The target is a CoA-binding domain-containing protein from Alphaproteobacteria, possibly a single domain of it: MIHDPITPPSDDDFRRILTRTRTVACVGVSMNTVRPSYYVARYLSLKGKTVIPVNPGHAGKTLFGQTVRASLADIPEPVDMLDIFRRSEAVPEVVDAALEALPGLKVIWMQIGVTHPEAAAKARAAGIEVIQDRCPKIEYQRLFGELRMGGFNTGVISSKL

The starting design is a 63-residue minibinder: DEIREIVRELLYEVEDNAISSGGLNSKIMLEAIKSRFKDEEEKKKVEELFKDVVYEELIGDDE

Predicted structure:
Amino acid sequence: MIHDPITPPSDDDFRRILTRTRTVACVGVSMNTVRPSYYVARYLSLKGKTVIPVNPGHAGKTLFGQTVRASLADIPEPVDMLDIFRRSEAVPEVVDAALEALPGLKVIWMQIGVTHPEAAAKARAAGIEVIQDRCPKIEYQRLFGELRMGGFNTGVISSKL
Amino acid sequence: DEIREIVRELLYEVEDNAISSGGLNSKIMLEAIKSRFKDEEEKKKVEELFKDVVYEELIGDDE
Repeated sequence: MIHDPITPPSDDDFRRILTRTRTVACVGVSMNTVRPSYYVARYLSLKGKTVIPVNPGHAGKTLFGQTVRASLADIPEPVDMLDIFRRSEAVPEVVDAALEALPGLKVIWMQIGVTHPEAAAKARAAGIEVIQDRCPKIEYQRLFGELRMGGFNTGVISSKL
Repeated sequence: DEIREIVRELLYEVEDNAISSGGLNSKIMLEAIKSRFKDEEEKKKVEELFKDVVYEELIGDDE
């Protein structure tokens, strides 16, 4: 029996990752505004991140002030975080593409419902931190909403922004 | 069908109202959705539908 539990990220890990991240590549971004793969990406952009949408079916369109890219290889700038809105079965190919195309990538973040332990282990072996089955919008709202309610921006954070 | 549509709406409600100090993942989401049904047969149906509804609604497949 193989038992190799990965320690879950702490709230301090989430704070560090979300604070230091400046540029996010979002794979699987939807053009439909009611989908999380749209409004999570929009939320991160509103929080001051550069959000680069990646979707071959929407390549050339504009989202969040950025041109939608057909692939990770088409991104013309360094990326700190890769946010994955793809089925778990597609994660290995996305990770492989990221390892090839995104030197300096620090974090891979798989959305709620997205997990792939083998692909996560591969990314971690390359020195990349991996978060699975979480939403960066929800964690940001939970962790920085509390800090901002302590004196600064209690009225600007919404689950739907 | 009716249960599937209710699960779809509840996914968005749970996401919007996430208040756990530990955050939200798919396991917490599933349990919150199941708690909205009284009938054990309906809860089993929710468990069976959950992964597919999450993929359809939260992940997207526009690629």

The site on the target combines helical residues, including Pro36, Tyr39, Ile138 and Arg142, with loops carrying Arg35, Arg86, Ile112, Asp133 and Arg134. It mixes hydrophobic patches with many arginines. The binder meets it with three helices, the loop after the first helix, and an acidic tail. Every structure and binding outcome here is computed, not measured.

Should a variant with E15R and S21P bind worse than the starting design? No, it is predicted to bind better. On the binder's first helix, Arg15 keeps the glutamate's hydrogen bond to target Tyr39 and its contact with Ile138, and now leans on Pro36. In the loop, Pro21 preserves the backbone hydrogen bond to target Arg142. Longer reach or a stiffer loop could explain the gain. Both substitutions enter the running best.

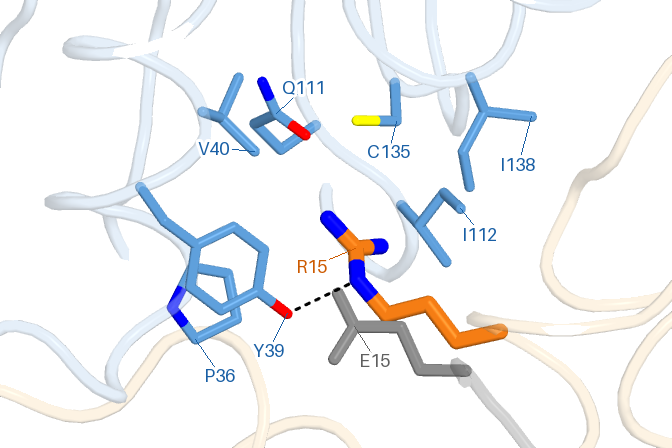
E15R near target Pro36, Tyr39 and Ile138, with the old side chain gray, the new one orange and target residues blue. Only one of the repeated predictions is pictured each time, with dashes for its possible hydrogen bonds; some don't hold up in repeat predictions, and the text doesn't count them.

Do F37Y and L58R impair binding? Yes, predicted binding drops sharply, and the variant has no reliable pose. Binder Phe37 lies against target Ile157, and Leu58, on the third helix, against Pro36. Adding a hydroxyl and a charge may spoil these hydrophobic contacts, so the running best stays.

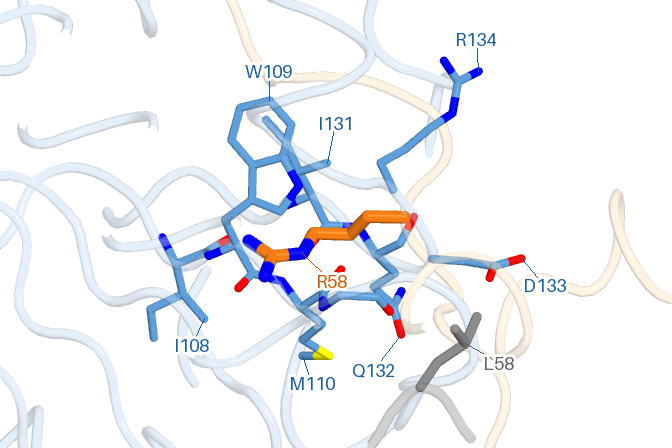
L58R laid onto the earlier pose, with target Trp109, Met110 and Gln111.

Is predicted binding lower or higher after R15T and S26I? Much lower, with no convincing placement. Threonine is probably too short to reproduce binder Arg15's contacts. Ser26, at the start of the binder's second helix, hydrogen-bonds to target Asp133 through both backbone and side chain, and isoleucine has no hydroxyl to offer.

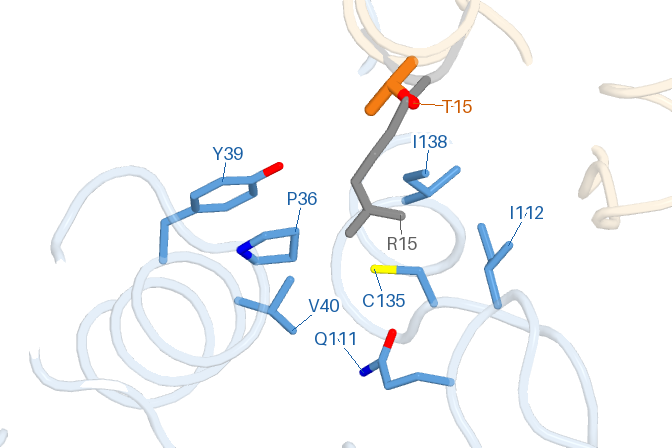
R15T laid onto the earlier pose, near target Pro36, Tyr39 and Ile138.

True or false: a variant with L10F and E42S binds about as well as the running best? False; it is expected to bind worse. Binder Leu10 touches target Ile157 and Glu42 hydrogen-bonds to Ser159, but neither replacement holds a lasting contact. The binder also shifts, and its Arg15 loses touch with target Pro36 and Ile138, so the cost may spread beyond the substituted positions.

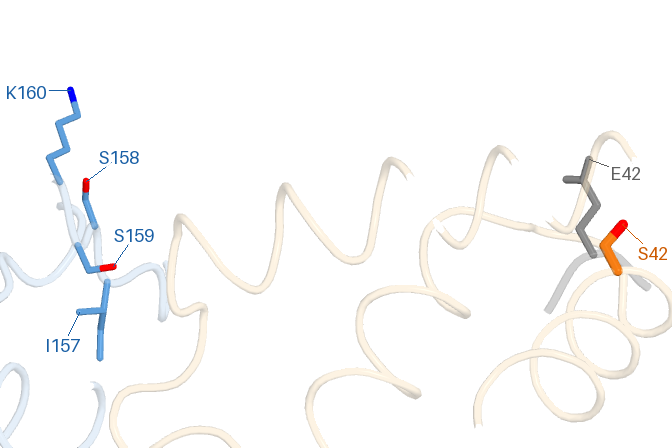
E42S beside target Ile157, Ser158, Ser159 and Lys160.

Would P21L and A32P make the binder better? Probably not; the prediction is far worse and the pose uncertain. Leucine removes proline's constraint on the binder loop that holds target Arg142. Binder Ala32 rests on target Phe152 from within the second helix, which a proline could well distort.

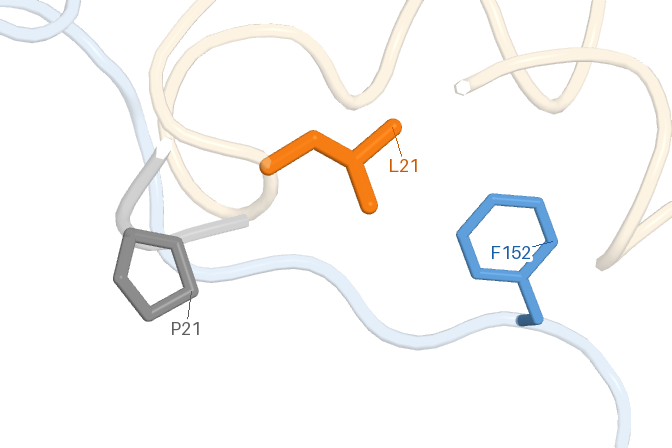
P21L laid onto the earlier pose, with target Phe152.

How do E2L, E13I and S26Y affect recognition of the target? Predicted recognition suffers badly, and no dependable complex emerges. Both binder glutamates only graze the target. That casts suspicion on Tyr26, whose ring may not fit where serine meets target Asp133, although the substitutions are not separated.

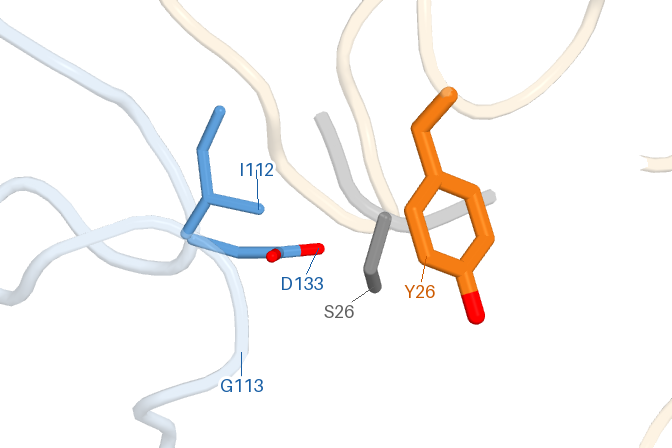
S26Y laid onto the earlier pose, near target Ile112, Gly113 and Asp133.

Should a variant with N17E and G23E bind worse than the running best? Yes, far worse in the prediction, with no settled pose. Binder Asn17 skims target Gly150 and Gly151, while Gly23 brushes Arg134, Glu139 and Arg142. An acid might seem to suit those arginines, but it could also repel Glu139.

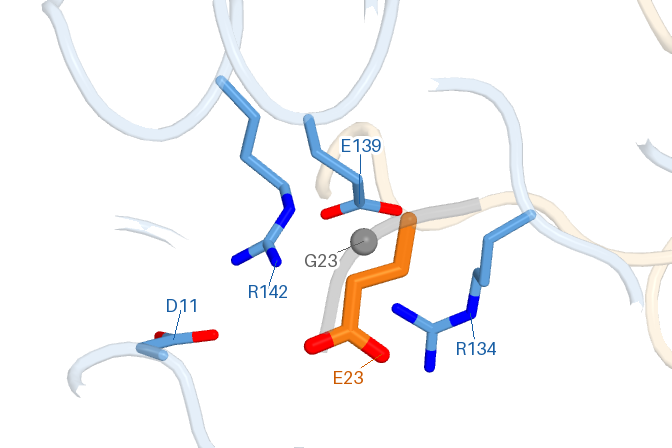
G23E near target Asp11, Arg134, Glu139 and Arg142.

Do G23P, N25S and G60R impair binding? No, they improve predicted binding and are all carried forward. Binder Pro23 nestles against target Phe14, Arg134 and Arg142, where glycine made little contact. Ser25 has less contact with target Asp133 than asparagine did, and Arg60 sits near the like charge of target Arg35, hardly an obvious benefit.

The pose shifts too. Binder Asp61 and Asp62 gain hydrogen bonds to target Asn55 and Asn32, respectively, while binder Gly22 loses its bond to Arg134 and Arg15 leaves Pro36. The proline and the repositioned tail are both plausible sources of the gain.

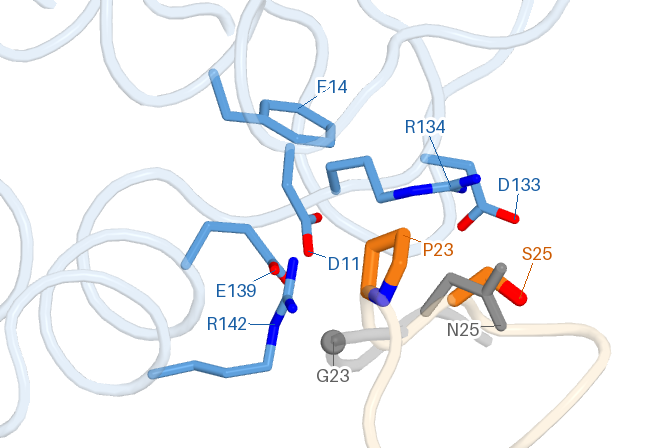
G23P and N25S near target Phe14, Asp133, Arg134 and Arg142.

Is computed binding lower or higher after P23A and E56A? Far lower. Binder Ala23 still touches target Phe14 and Arg134 but no longer Arg142, and the tail's Asp62 stops resting on target Asn32. Binder Ala56 keeps the backbone hydrogen bond to target Arg35, yet removes a negative charge that may complement this basic surface.

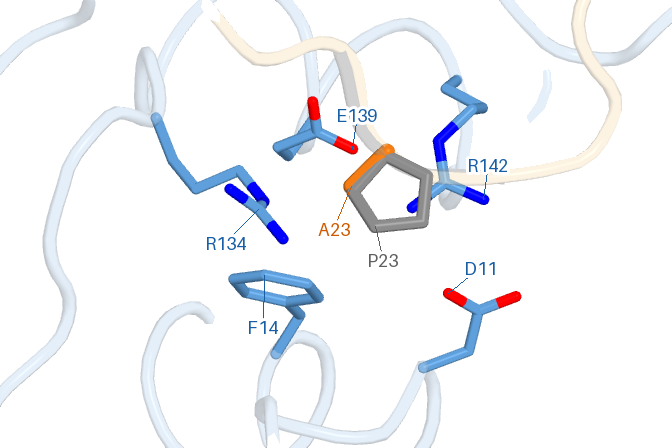
P23A near target Phe14, Arg134 and Arg142.

True or false: a variant with P23V and E56L roughly matches the running best? False; modelled binding is much weaker and the placement unreliable. Larger hydrophobic side chains do not rescue these binder positions. Proline's ring, glutamate's charge or both may matter, but they again change together.

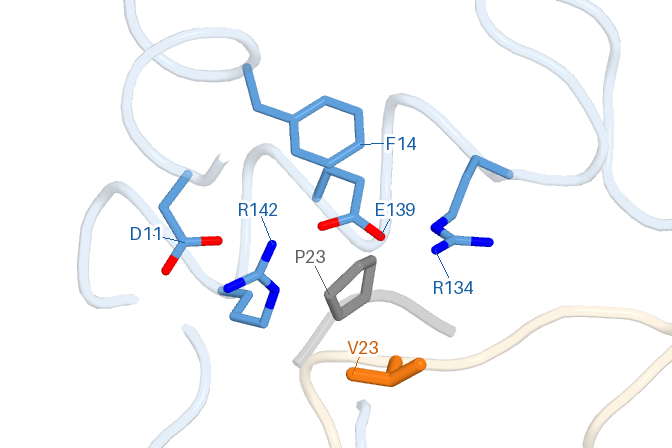
P23V near target Phe14, Arg134 and Arg142.

Would E13D, R15M and S26G make the binder better? Probably not; predicted binding is far worse. Binder Asp13 hardly reaches the target. Met15 lies against target Pro36, Tyr39 and Cys135 but gives up the hydrogen bond to Tyr39, and Gly26 holds target Asp133 through backbone alone. As the pose shifts, the binder loop loses Pro21's bond to target Arg142 and Leu24's contact with Ile112. The new contacts apparently cannot compensate.

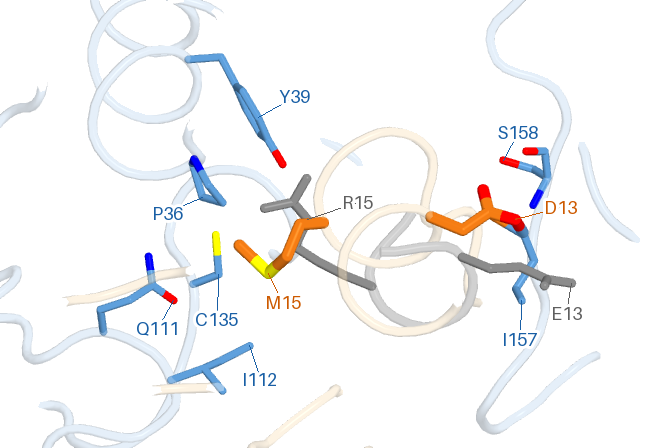
R15M and E13D near target Pro36, Tyr39 and Ile157, with the old binder laid onto the new pose.

What do N17F and Y55D do to recognition? In the prediction it deteriorates greatly, leaving no trustworthy pose. Binder Asn17 has no persistent target contact, whereas Tyr55 lies against target Arg87. Aromatic rings pair well with arginine, and a short aspartate may be a poor replacement despite its complementary charge.

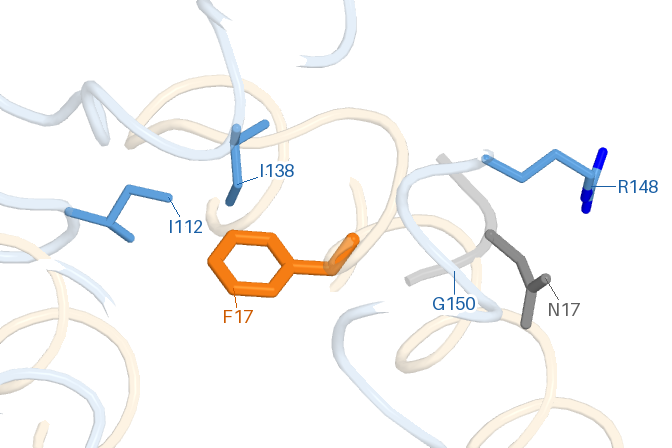
N17F laid onto the earlier pose, near target Ile138, Arg148 and Gly150.

Should a variant with R15M and D16E bind worse than the running best? Yes, it is predicted to be weaker. Binder Met15 again trades the hydrogen bond to target Tyr39 for hydrophobic contacts and a backbone bond to Lys137, while position 16 moves from target Asn153 to Tyr39. The binder shifts, drawing its Ile59 away from target Phe85 and Gly113. Extra packing at one end may cost fit at the other.

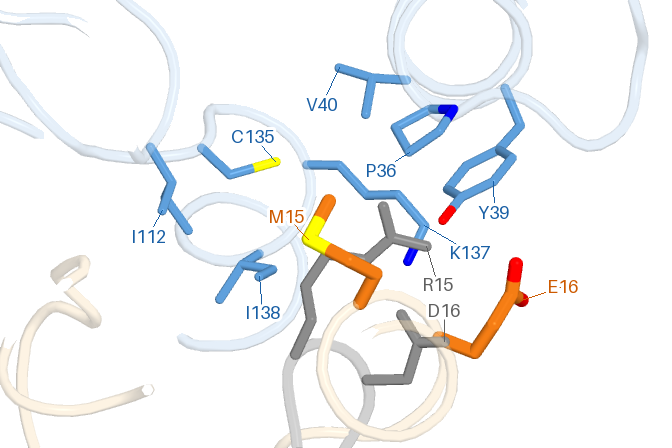
R15M and D16E near target Pro36, Tyr39 and Ile138, with the old binder laid onto the new pose.

Do I19S and K51D impair binding? No, computed binding improves, and both join the running best. Binder position 19 makes no stable target contact before or after, and Asp51 gives up the lysine's salt bridge to target Glu89. The contacts do not explain this gain.

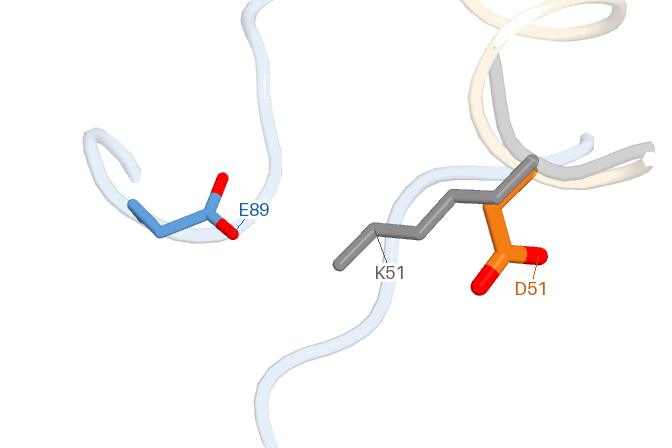
K51D with target Glu89.

Is predicted binding lower or higher after G22Y and E56Q? Much lower, although the contacts look unchanged. Binder Tyr22 only brushes target Arg142, as glycine did, and Gln56 keeps the backbone bond to target Arg35. The loop may need glycine's flexibility, or the lost charge at binder position 56 may matter.

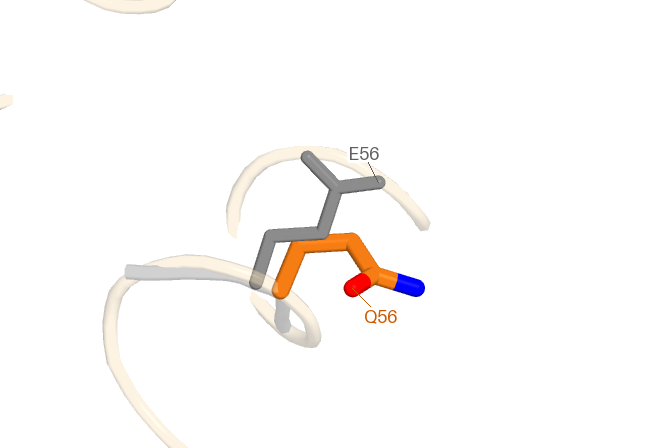
E56Q, with no target residue close enough to be drawn.

True or false: a variant with R15H, G22E and E57A binds about as well as the running best? False; it is modelled as far weaker. Binder His15 retains the hydrogen bond to target Tyr39 and adds packing, while positions 22 and 57 stay at the fringe of the interface. However, the pose shifts and binder Pro21 loses its bond to target Arg142, perhaps because replacing the adjacent glycine strains the loop.

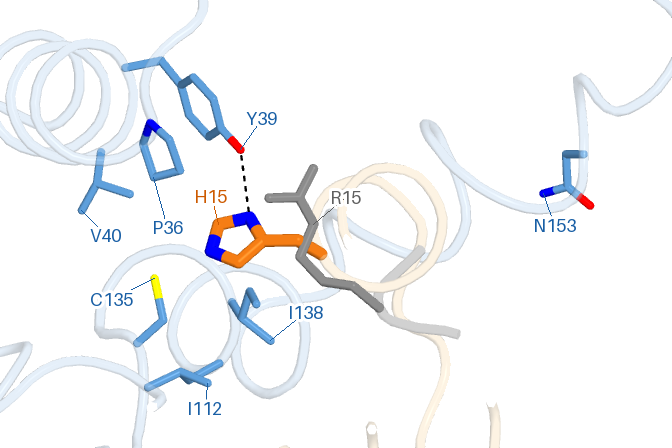
R15H near target Pro36, Tyr39 and Ile138.

Would S26P and E57P make the binder better? Probably not; the prediction is much worse, with no credible pose. Proline has neither the hydroxyl nor the backbone NH that binder Ser26 can offer target Asp133. Binder Glu57 contacts the target only lightly, but proline there could disrupt the end of the third helix.

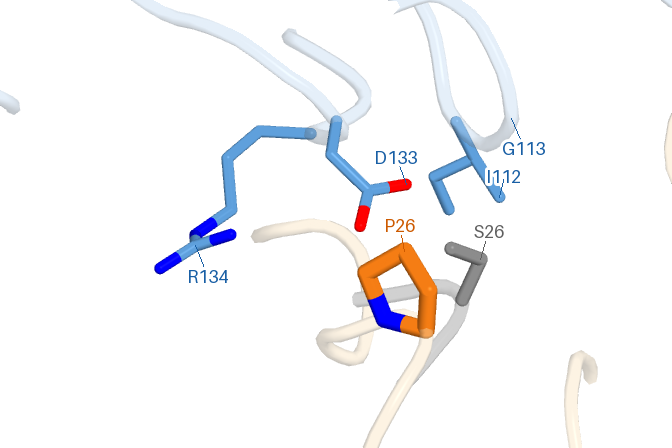
S26P laid onto the earlier pose, near target Ile112, Asp133 and Arg134.

The best design overall carries E15R, I19S, S21P, G23P, N25S, K51D and G60R. It is predicted to bind far better than the start, with a confidently modelled interface. Its sequence is: DEIREIVRELLYEVRDNASSPGPLSSKIMLEAIKSRFKDEEEKKKVEELFDDVVYEELIRDDE

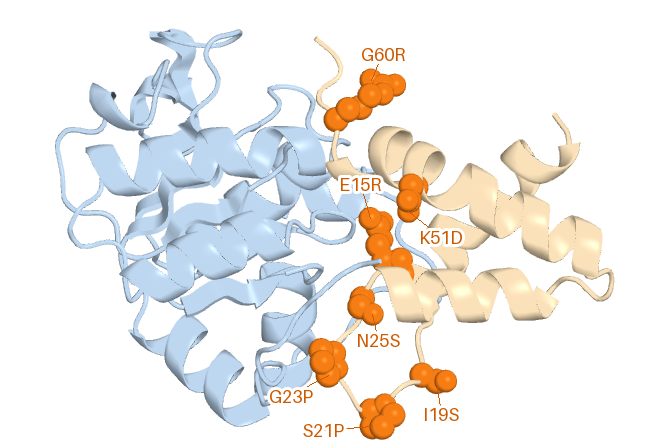
The final complex, with the target pale blue, the binder pale orange and side chains that differ from the start as orange spheres.

For this target, the predictions favor a binder with arginine at position 15, reaching target Tyr39 and Ile138, followed by a Pro21–Gly22–Pro23 loop that holds target Arg142 and rests on Phe14 and Arg134. Binder Leu24 and Met29 supply hydrophobic cover for target Ile112, and the small hydroxyl side chain of Ser26 suits target Asp133.

On the binder's third helix, the favored pattern is aromatic Tyr55 against target Arg87, acidic Glu56 with its backbone bonded to Arg35, and hydrophobic Leu58 and Ile59 against Pro36 and the Phe85 and Val114 patch, respectively. In the tail, binder Asp61 and Asp62 hydrogen-bond to target Ser30, Asn32, Asn55 and His58.

The predictions argue against replacing binder Gly22, Pro23 or Ser26, neutralizing Glu56, putting charges at positions 55 or 58, and introducing prolines into helices. Because every variant combines substitutions, these preferences remain inferences about individual positions.